An aspartate in a loop, the kind of residue that gives aspartyl proteases their name, marked the binding site. Our target was one of these proteases, from bacteria, and facing it was a helical minibinder of 81 residues.

The target sequence: MGLTFVSITISNPADPDKKTTVDCLIDSGAVYSVIPKRILNNLKIKPEETRQFTLANGEKMKRAVGIARFQMNGKKGGTPVVFGEKKDSDLLGATALEAMGMTFNPLTRELLPLLMIIG

The starting binder: ESEKRRMFRRLVSSDYTVEDLRKFEEKDPSLFNAAIIVAYRQGDKDMAQRVLNALNIAYKEGIVDKEDYEEQKKELEKLLQ

Predicted complex (target, then binder):
Amino acid sequence: MGLTFVSITISNPADPDKKTTVDCLIDSGAVYSVIPKRILNNLKIKPEETRQFTLANGEKMKRAVGIARFQMNGKKGGTPVVFGEKKDSDLLGATALEAMGMTFNPLTRELLPLLMIIG
Amino acid sequence: ESEKRRMFRRLVSSDYTVEDLRKFEEKDPSLFNAAIIVAYRQGDKDMAQRVLNALNIAYKEGIVDKEDYEEQKKELEKLLQ
Repeated sequence: MGLTFVSITISNPADPDKKTTVDCLIDSGAVYSVIPKRILNNLKIKPEETRQFTLANGEKMKRAVGIARFQMNGKKGGTPVVFGEKKDSDLLGATALEAMGMTFNPLTRELLPLLMIIG
Repeated sequence: ESEKRRMFRRLVSSDYTVEDLRKFEEKDPSLFNAAIIVAYRQGDKDMAQRVLNALNIAYKEGIVDKEDYEEQKKELEKLLQ
């Protein structure tokens, strides 16, 4: 079985020295990453807006969204993050991967560098 | 291998005792939902069935409450159709 969970280091862009590491399920089918609101609040990351999301089961929900700094394998980026409720899965989504210059092949379950061509 | 990754693998491979399920839930209450997401994304009915089996045991043993059980069971049954 290929990569399923990875360790992500998360910080507030306004205070990058305070960091927390979270094991996240890699889910490139999710647009935004999901991190427990307890962790985001401890990092002083503030909600910026509320958005509606479709869960894996097709149901809709509303959650707060803020901005966090993600770091993994020497790669880093600022990305939107969903304030997860207690039972939500901790997810590493497509936007965070791209912000860190990465992509995920769901068939081989490998993390790969994102090659961008400008033009 | 991270602890979450090991617990996930054991859950979806039916490699656990009842006490293991209790510890999994204590350490990561979202683990069943993570397994449901993966089964859904991969269209893996065999995994969905193994996760449902684990969920039934966890409910019987008082590890997962009725509300979570009913919601998660409903999702797994959709995958098994």

Every structure and outcome here came from a model's prediction, and none was measured.

## Step 1: K4->E/D68->E

The pair K4->E/D68->E was predicted to destabilize the complex severely. In the starting design, our first incumbent, K4 on helix 1 lay against target F5 and D23 and formed a salt bridge with target D90, while D68 on helix 5 paired with target K87. The variant had no reliable pose. Charge repulsion at position 4 was a plausible cause, but neither mutation was tested alone.

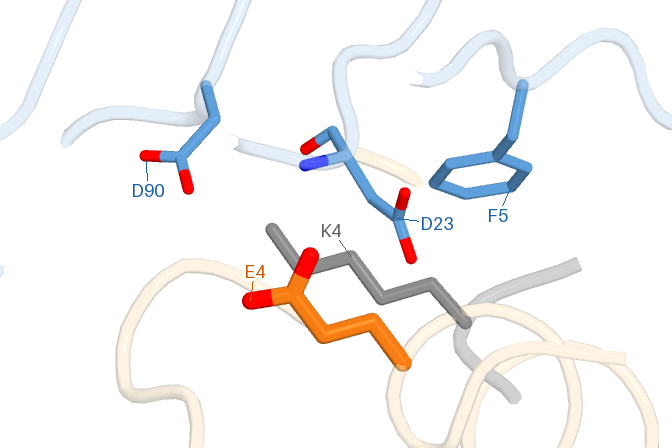
Binder K4->E beside target F5, D23 and D90, with the old side chain gray, the new one orange and target residues blue. Dashes in these pictures mark polar contacts in a single prediction; some don't hold up in repeat predictions, and the text doesn't count them.

## Step 2: E25->N

E25->N, on helix 2, was expected to leave affinity about the same. The glutamate had only grazed target K87, so there was little to lose when asparagine made no lasting contact.

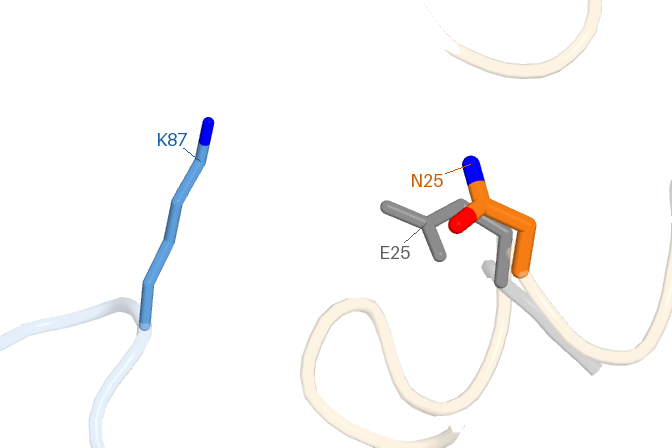
Binder E25->N near target K87.

## Step 3: L31->Y

With L31->Y, on helix 3, came a large predicted reduction in affinity. The leucine had no steady contact with the target, yet the tyrosine variant could not be placed confidently. Lost contacts at this position did not explain the result.

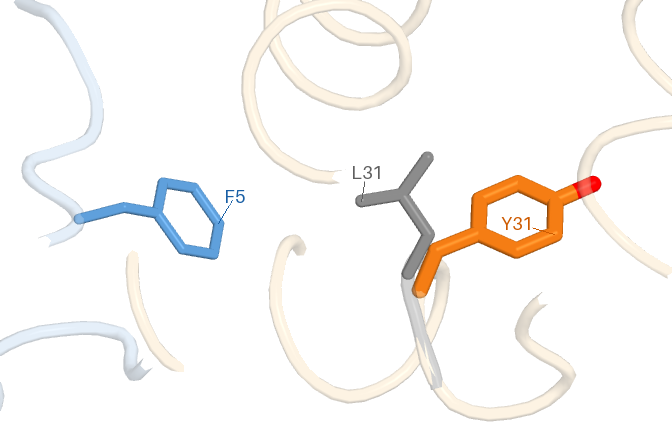
Binder L31->Y near target F5.

## Step 4: K4->I

K4->I was predicted to destabilize the complex greatly. Isoleucine could supply neither the lysine's salt bridge to target D90 nor its hydrogen bond to the backbone of target D23, and no convincing pose remained. Hydrophobic bulk alone apparently did not suit this acidic patch.

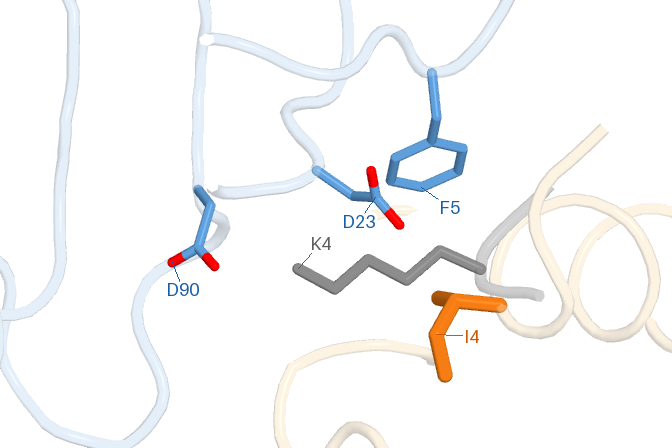
Binder K4->I, laid onto the earlier design's pose, with target F5, D23 and D90.

## Step 5: A34->V

On helix 3, A34->V was expected to reduce affinity sharply. The alanine's backbone had hydrogen-bonded to target S89, and with valine the binding mode became uncertain. A branched side chain may not have fitted where the helix came so close.

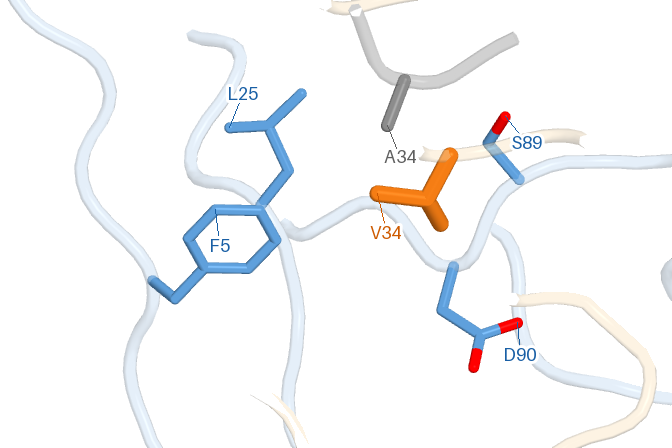
Binder A34->V among target F5, L25, S89 and D90.

## Step 6: Y40->L

Y40->L, also on helix 3, left predicted stability essentially unchanged. Neither side chain touched the target consistently. Elsewhere, binder S30 and Q42 gained contact with target K87 and R109 respectively, while binder R41 lost its hydrogen bond to target G29.

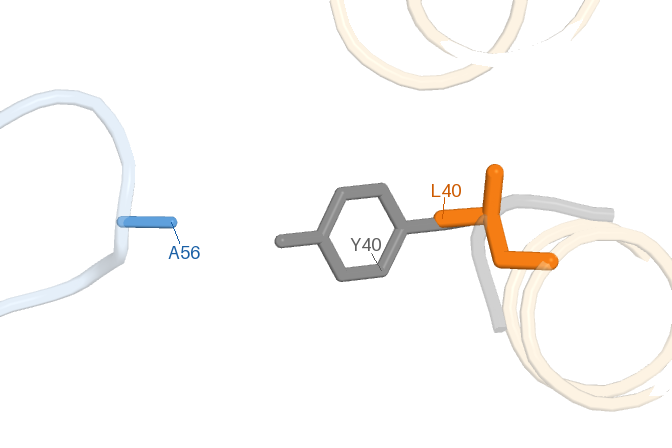
Binder Y40->L near target A56.

## Step 7: F8->I

F8->I, on helix 1, was predicted to destabilize the complex heavily. The ring had rested on target M1, T4 and F5, whereas the isoleucine variant found no dependable pose. Both residues are hydrophobic, so shape seemed the likelier problem.

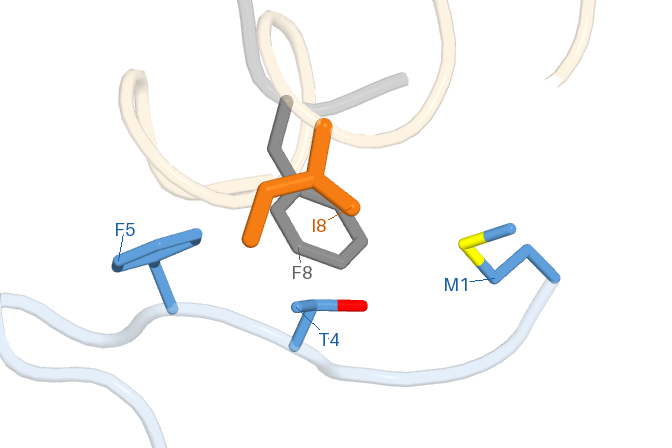
Binder F8->I, laid onto the earlier design's pose, with target M1, T4 and F5.

## Step 8: R41->Q

Expected affinity hardly moved with R41->Q, and the starting design remained the incumbent. From helix 3, arginine had formed a salt bridge with the target's loop aspartate, D27, and a hydrogen bond to the backbone of target G29. Glutamine hydrogen-bonded to target D27 and R109 instead, apparently a fair exchange.

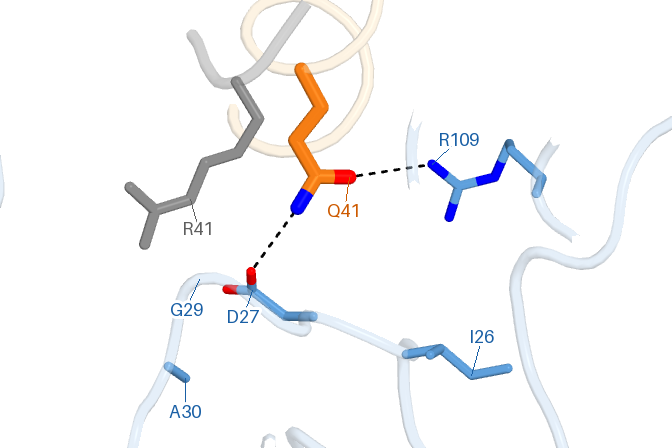
Binder R41->Q with target I26, D27, G29, A30 and R109.

## Step 9: R5->A

R5->A, on helix 1, was predicted to stabilize the complex greatly, and this variant became the incumbent. Arginine had merely brushed target L3, T4 and F5, while alanine packed against F5. Replacing a long, charged side chain with a methyl group probably let the helix settle against this largely nonpolar surface.

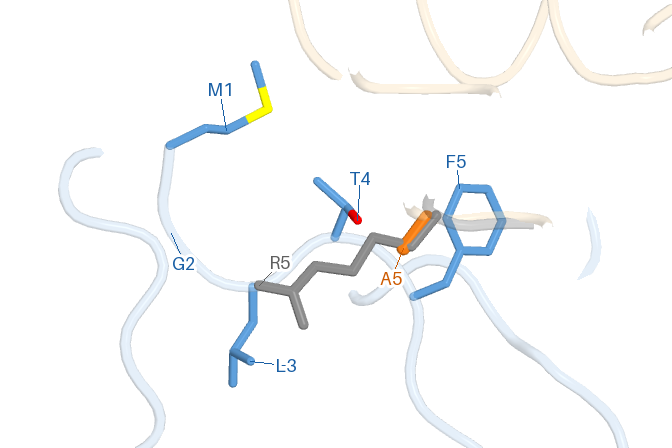
Binder R5->A beside target M1, G2, L3, T4 and F5.

## Step 10: L31->S

L31->S was expected to reduce affinity substantially. In the new incumbent, leucine lightly touched target F5. Serine made no steady contact, and binder F8 lost its packing with target M1. Since a larger and a smaller replacement had both fared badly, leucine may have supported the binder's own fold.

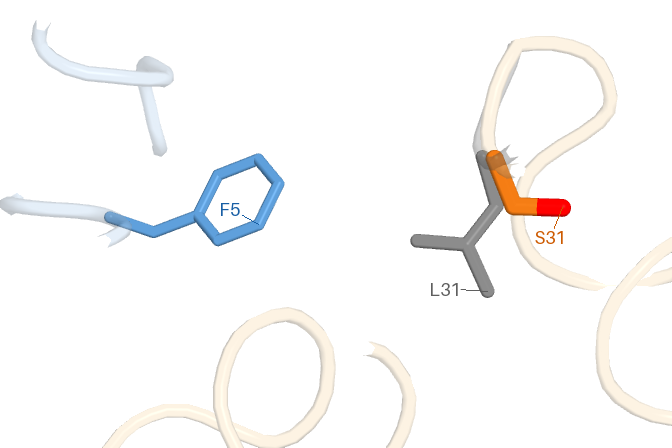
Binder L31->S near target F5.

## Step 11: K4->I/F8->R

Together, K4->I/F8->R were predicted to destabilize the complex severely. They removed both the lysine paired with target D90 and the ring lying on target M1, T4 and F5, leaving no trustworthy pose. K4->I had been damaging by itself, so the arginine's share could not be judged.

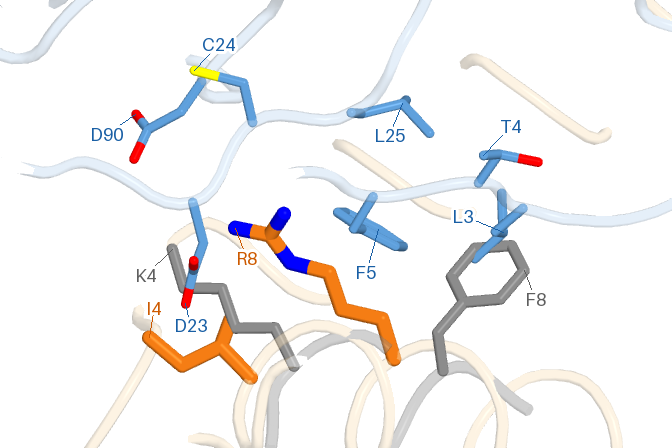
Binder K4->I/F8->R with target L3, T4, F5, D23, C24, L25 and D90.

## Step 12: Y40->A

Y40->A made no appreciable difference to expected affinity. Tyrosine now leaned on target A56, and alanine gave up that contact, along with the hydrogen bond from binder R41 to target G29. As in step 6, the ring seemed dispensable.

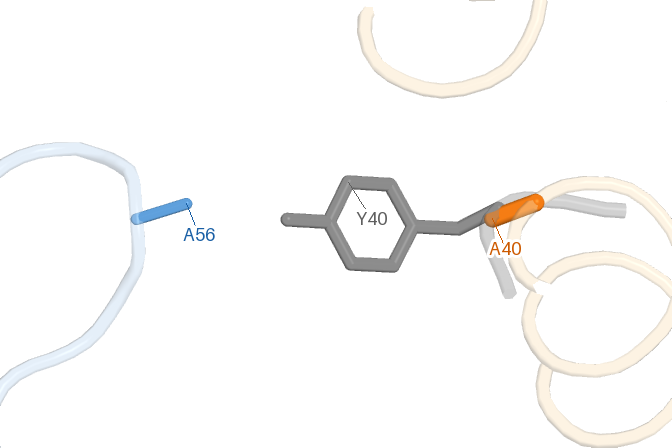
Binder Y40->A near target A56.

## Step 13: R41->N

R41->N was expected to reduce affinity. Asparagine hydrogen-bonded to target D27, but the salt bridge and the contacts with target G29 were gone. Binder S2 gained a hydrogen bond to target D23, and binder F8 lost touch with target M1. Because neutral glutamine had been tolerated earlier, shorter reach was a likelier cause than lost charge.

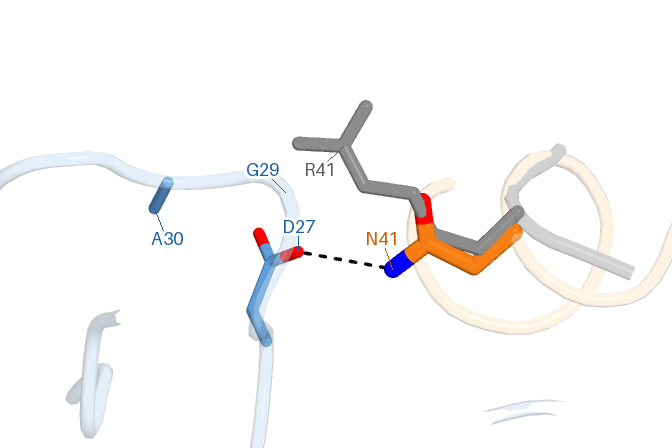
Binder R41->N with target D27, G29 and A30.

## Step 14: E75->S

On helix 5, E75->S was expected to enhance affinity, and it joined A5 in the incumbent. Glutamate had scarcely met target N57, whereas serine packed against it and formed a hydrogen bond. The short side chain perhaps let this loop come closer, since binder Y40 also gained contact with target N57, and binder R41 with target A56. Binder F8 lost its contact with target M1.

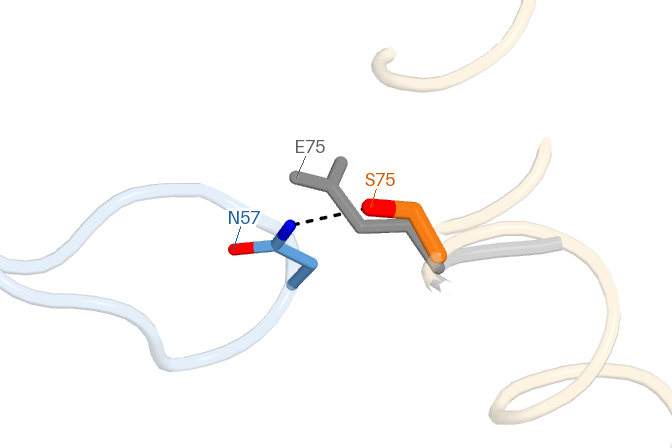
Binder E75->S beside target N57.

## Step 15: K4->R/F8->S

The pair K4->R/F8->S was predicted to stabilize the complex, and both mutations were carried forward. In the preceding incumbent, K4 had only packed against target F5 and D23. Arginine kept that packing and added the hydrogen bond to D23's backbone and the salt bridge with target D90.

At position 8, serine touched target L3 and F5, where the ring had touched T4 and F5. Binder A35 and V38 also reached L3, suggesting that the smaller residue made room for it. Binder S2 gained a hydrogen bond to target D23, while binder S75 lost its packing with target N57. Neither mutation could be credited separately.

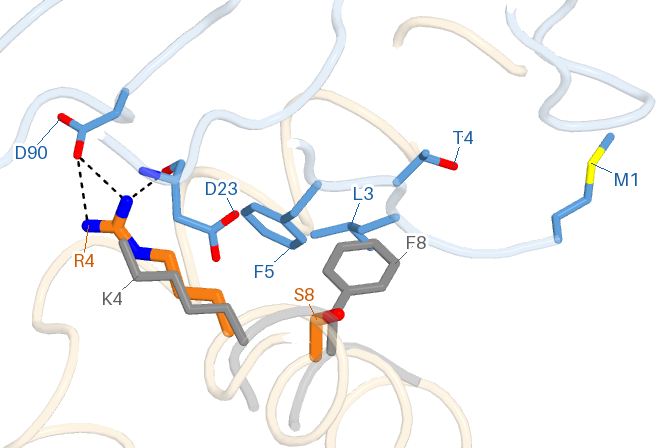
Binder K4->R/F8->S with target M1, L3, T4, F5, D23 and D90.

## Step 16: R4->H

R4->H was predicted to destabilize the complex. Histidine still packed against target F5 and D23 and hydrogen-bonded to D23, but it made no salt bridge with target D90, probably because it is shorter and mostly uncharged. Binder S2 also lost its bond to D23, and binder N33 switched its hydrogen bond from the backbone of target K87 to target S89.

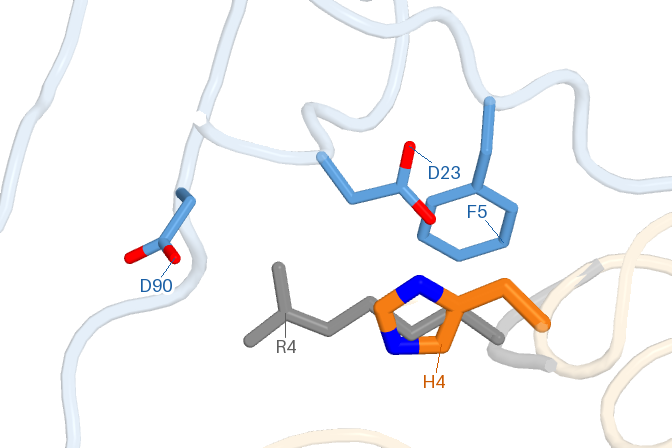
Binder R4->H beside target F5, D23 and D90.

## Step 17: E71->D

With E71->D, on helix 5, predicted affinity stayed about level and the incumbent stood. Glutamate had sat close to the like charge of target E59, while the shorter aspartate made no regular contact. Binder N33 again switched from target K87 to S89. Easing the apparent repulsion brought no clear benefit.

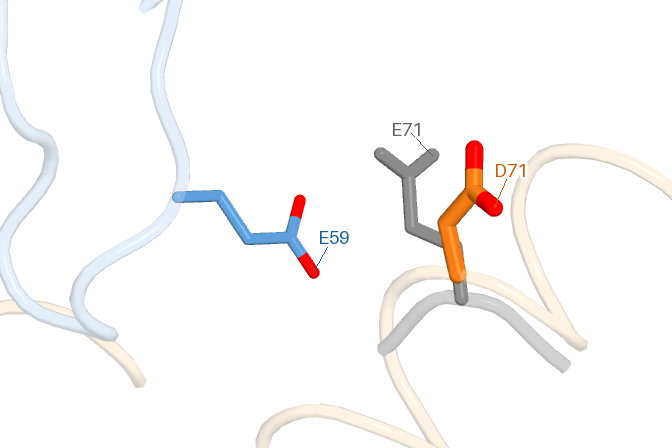
Binder E71->D near target E59.

## What the target wanted

The best design of the series carried K4->R/R5->A/F8->S/E75->S and was predicted to form a far more stable complex than the start.

Its sequence: ESERARMSRRLVSSDYTVEDLRKFEEKDPSLFNAAIIVAYRQGDKDMAQRVLNALNIAYKEGIVDKEDYEEQKKSLEKLLQ

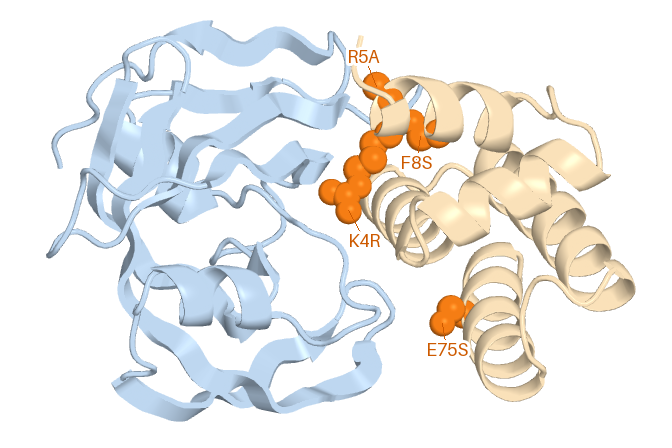
The whole final complex, with the target pale blue, the binder pale orange and the side chains that differ from the start as orange spheres.

On binder helix 1, the predictions favored a long, positive side chain at position 4, able to lie along target F5 and D23 and reach D90. Isoleucine and histidine were poor substitutes. At position 5 they preferred a small alanine to arginine against target F5. Position 8 accepted phenylalanine, or serine in the company of R4 and A5, but branched isoleucine fared badly.

On helix 3, they favored keeping leucine at 31, rather than tyrosine or serine, and avoiding valine in place of the small alanine at 34, beside target S89. Position 41 did best with a long polar side chain, arginine or glutamine, directed at target D27, while position 40 tolerated smaller residues.

On helix 5, they favored a small hydrogen-bonding residue at 75, facing target N57. The salt bridge from binder D68 to target K87 remained in the final model, although its contribution was never tested on its own.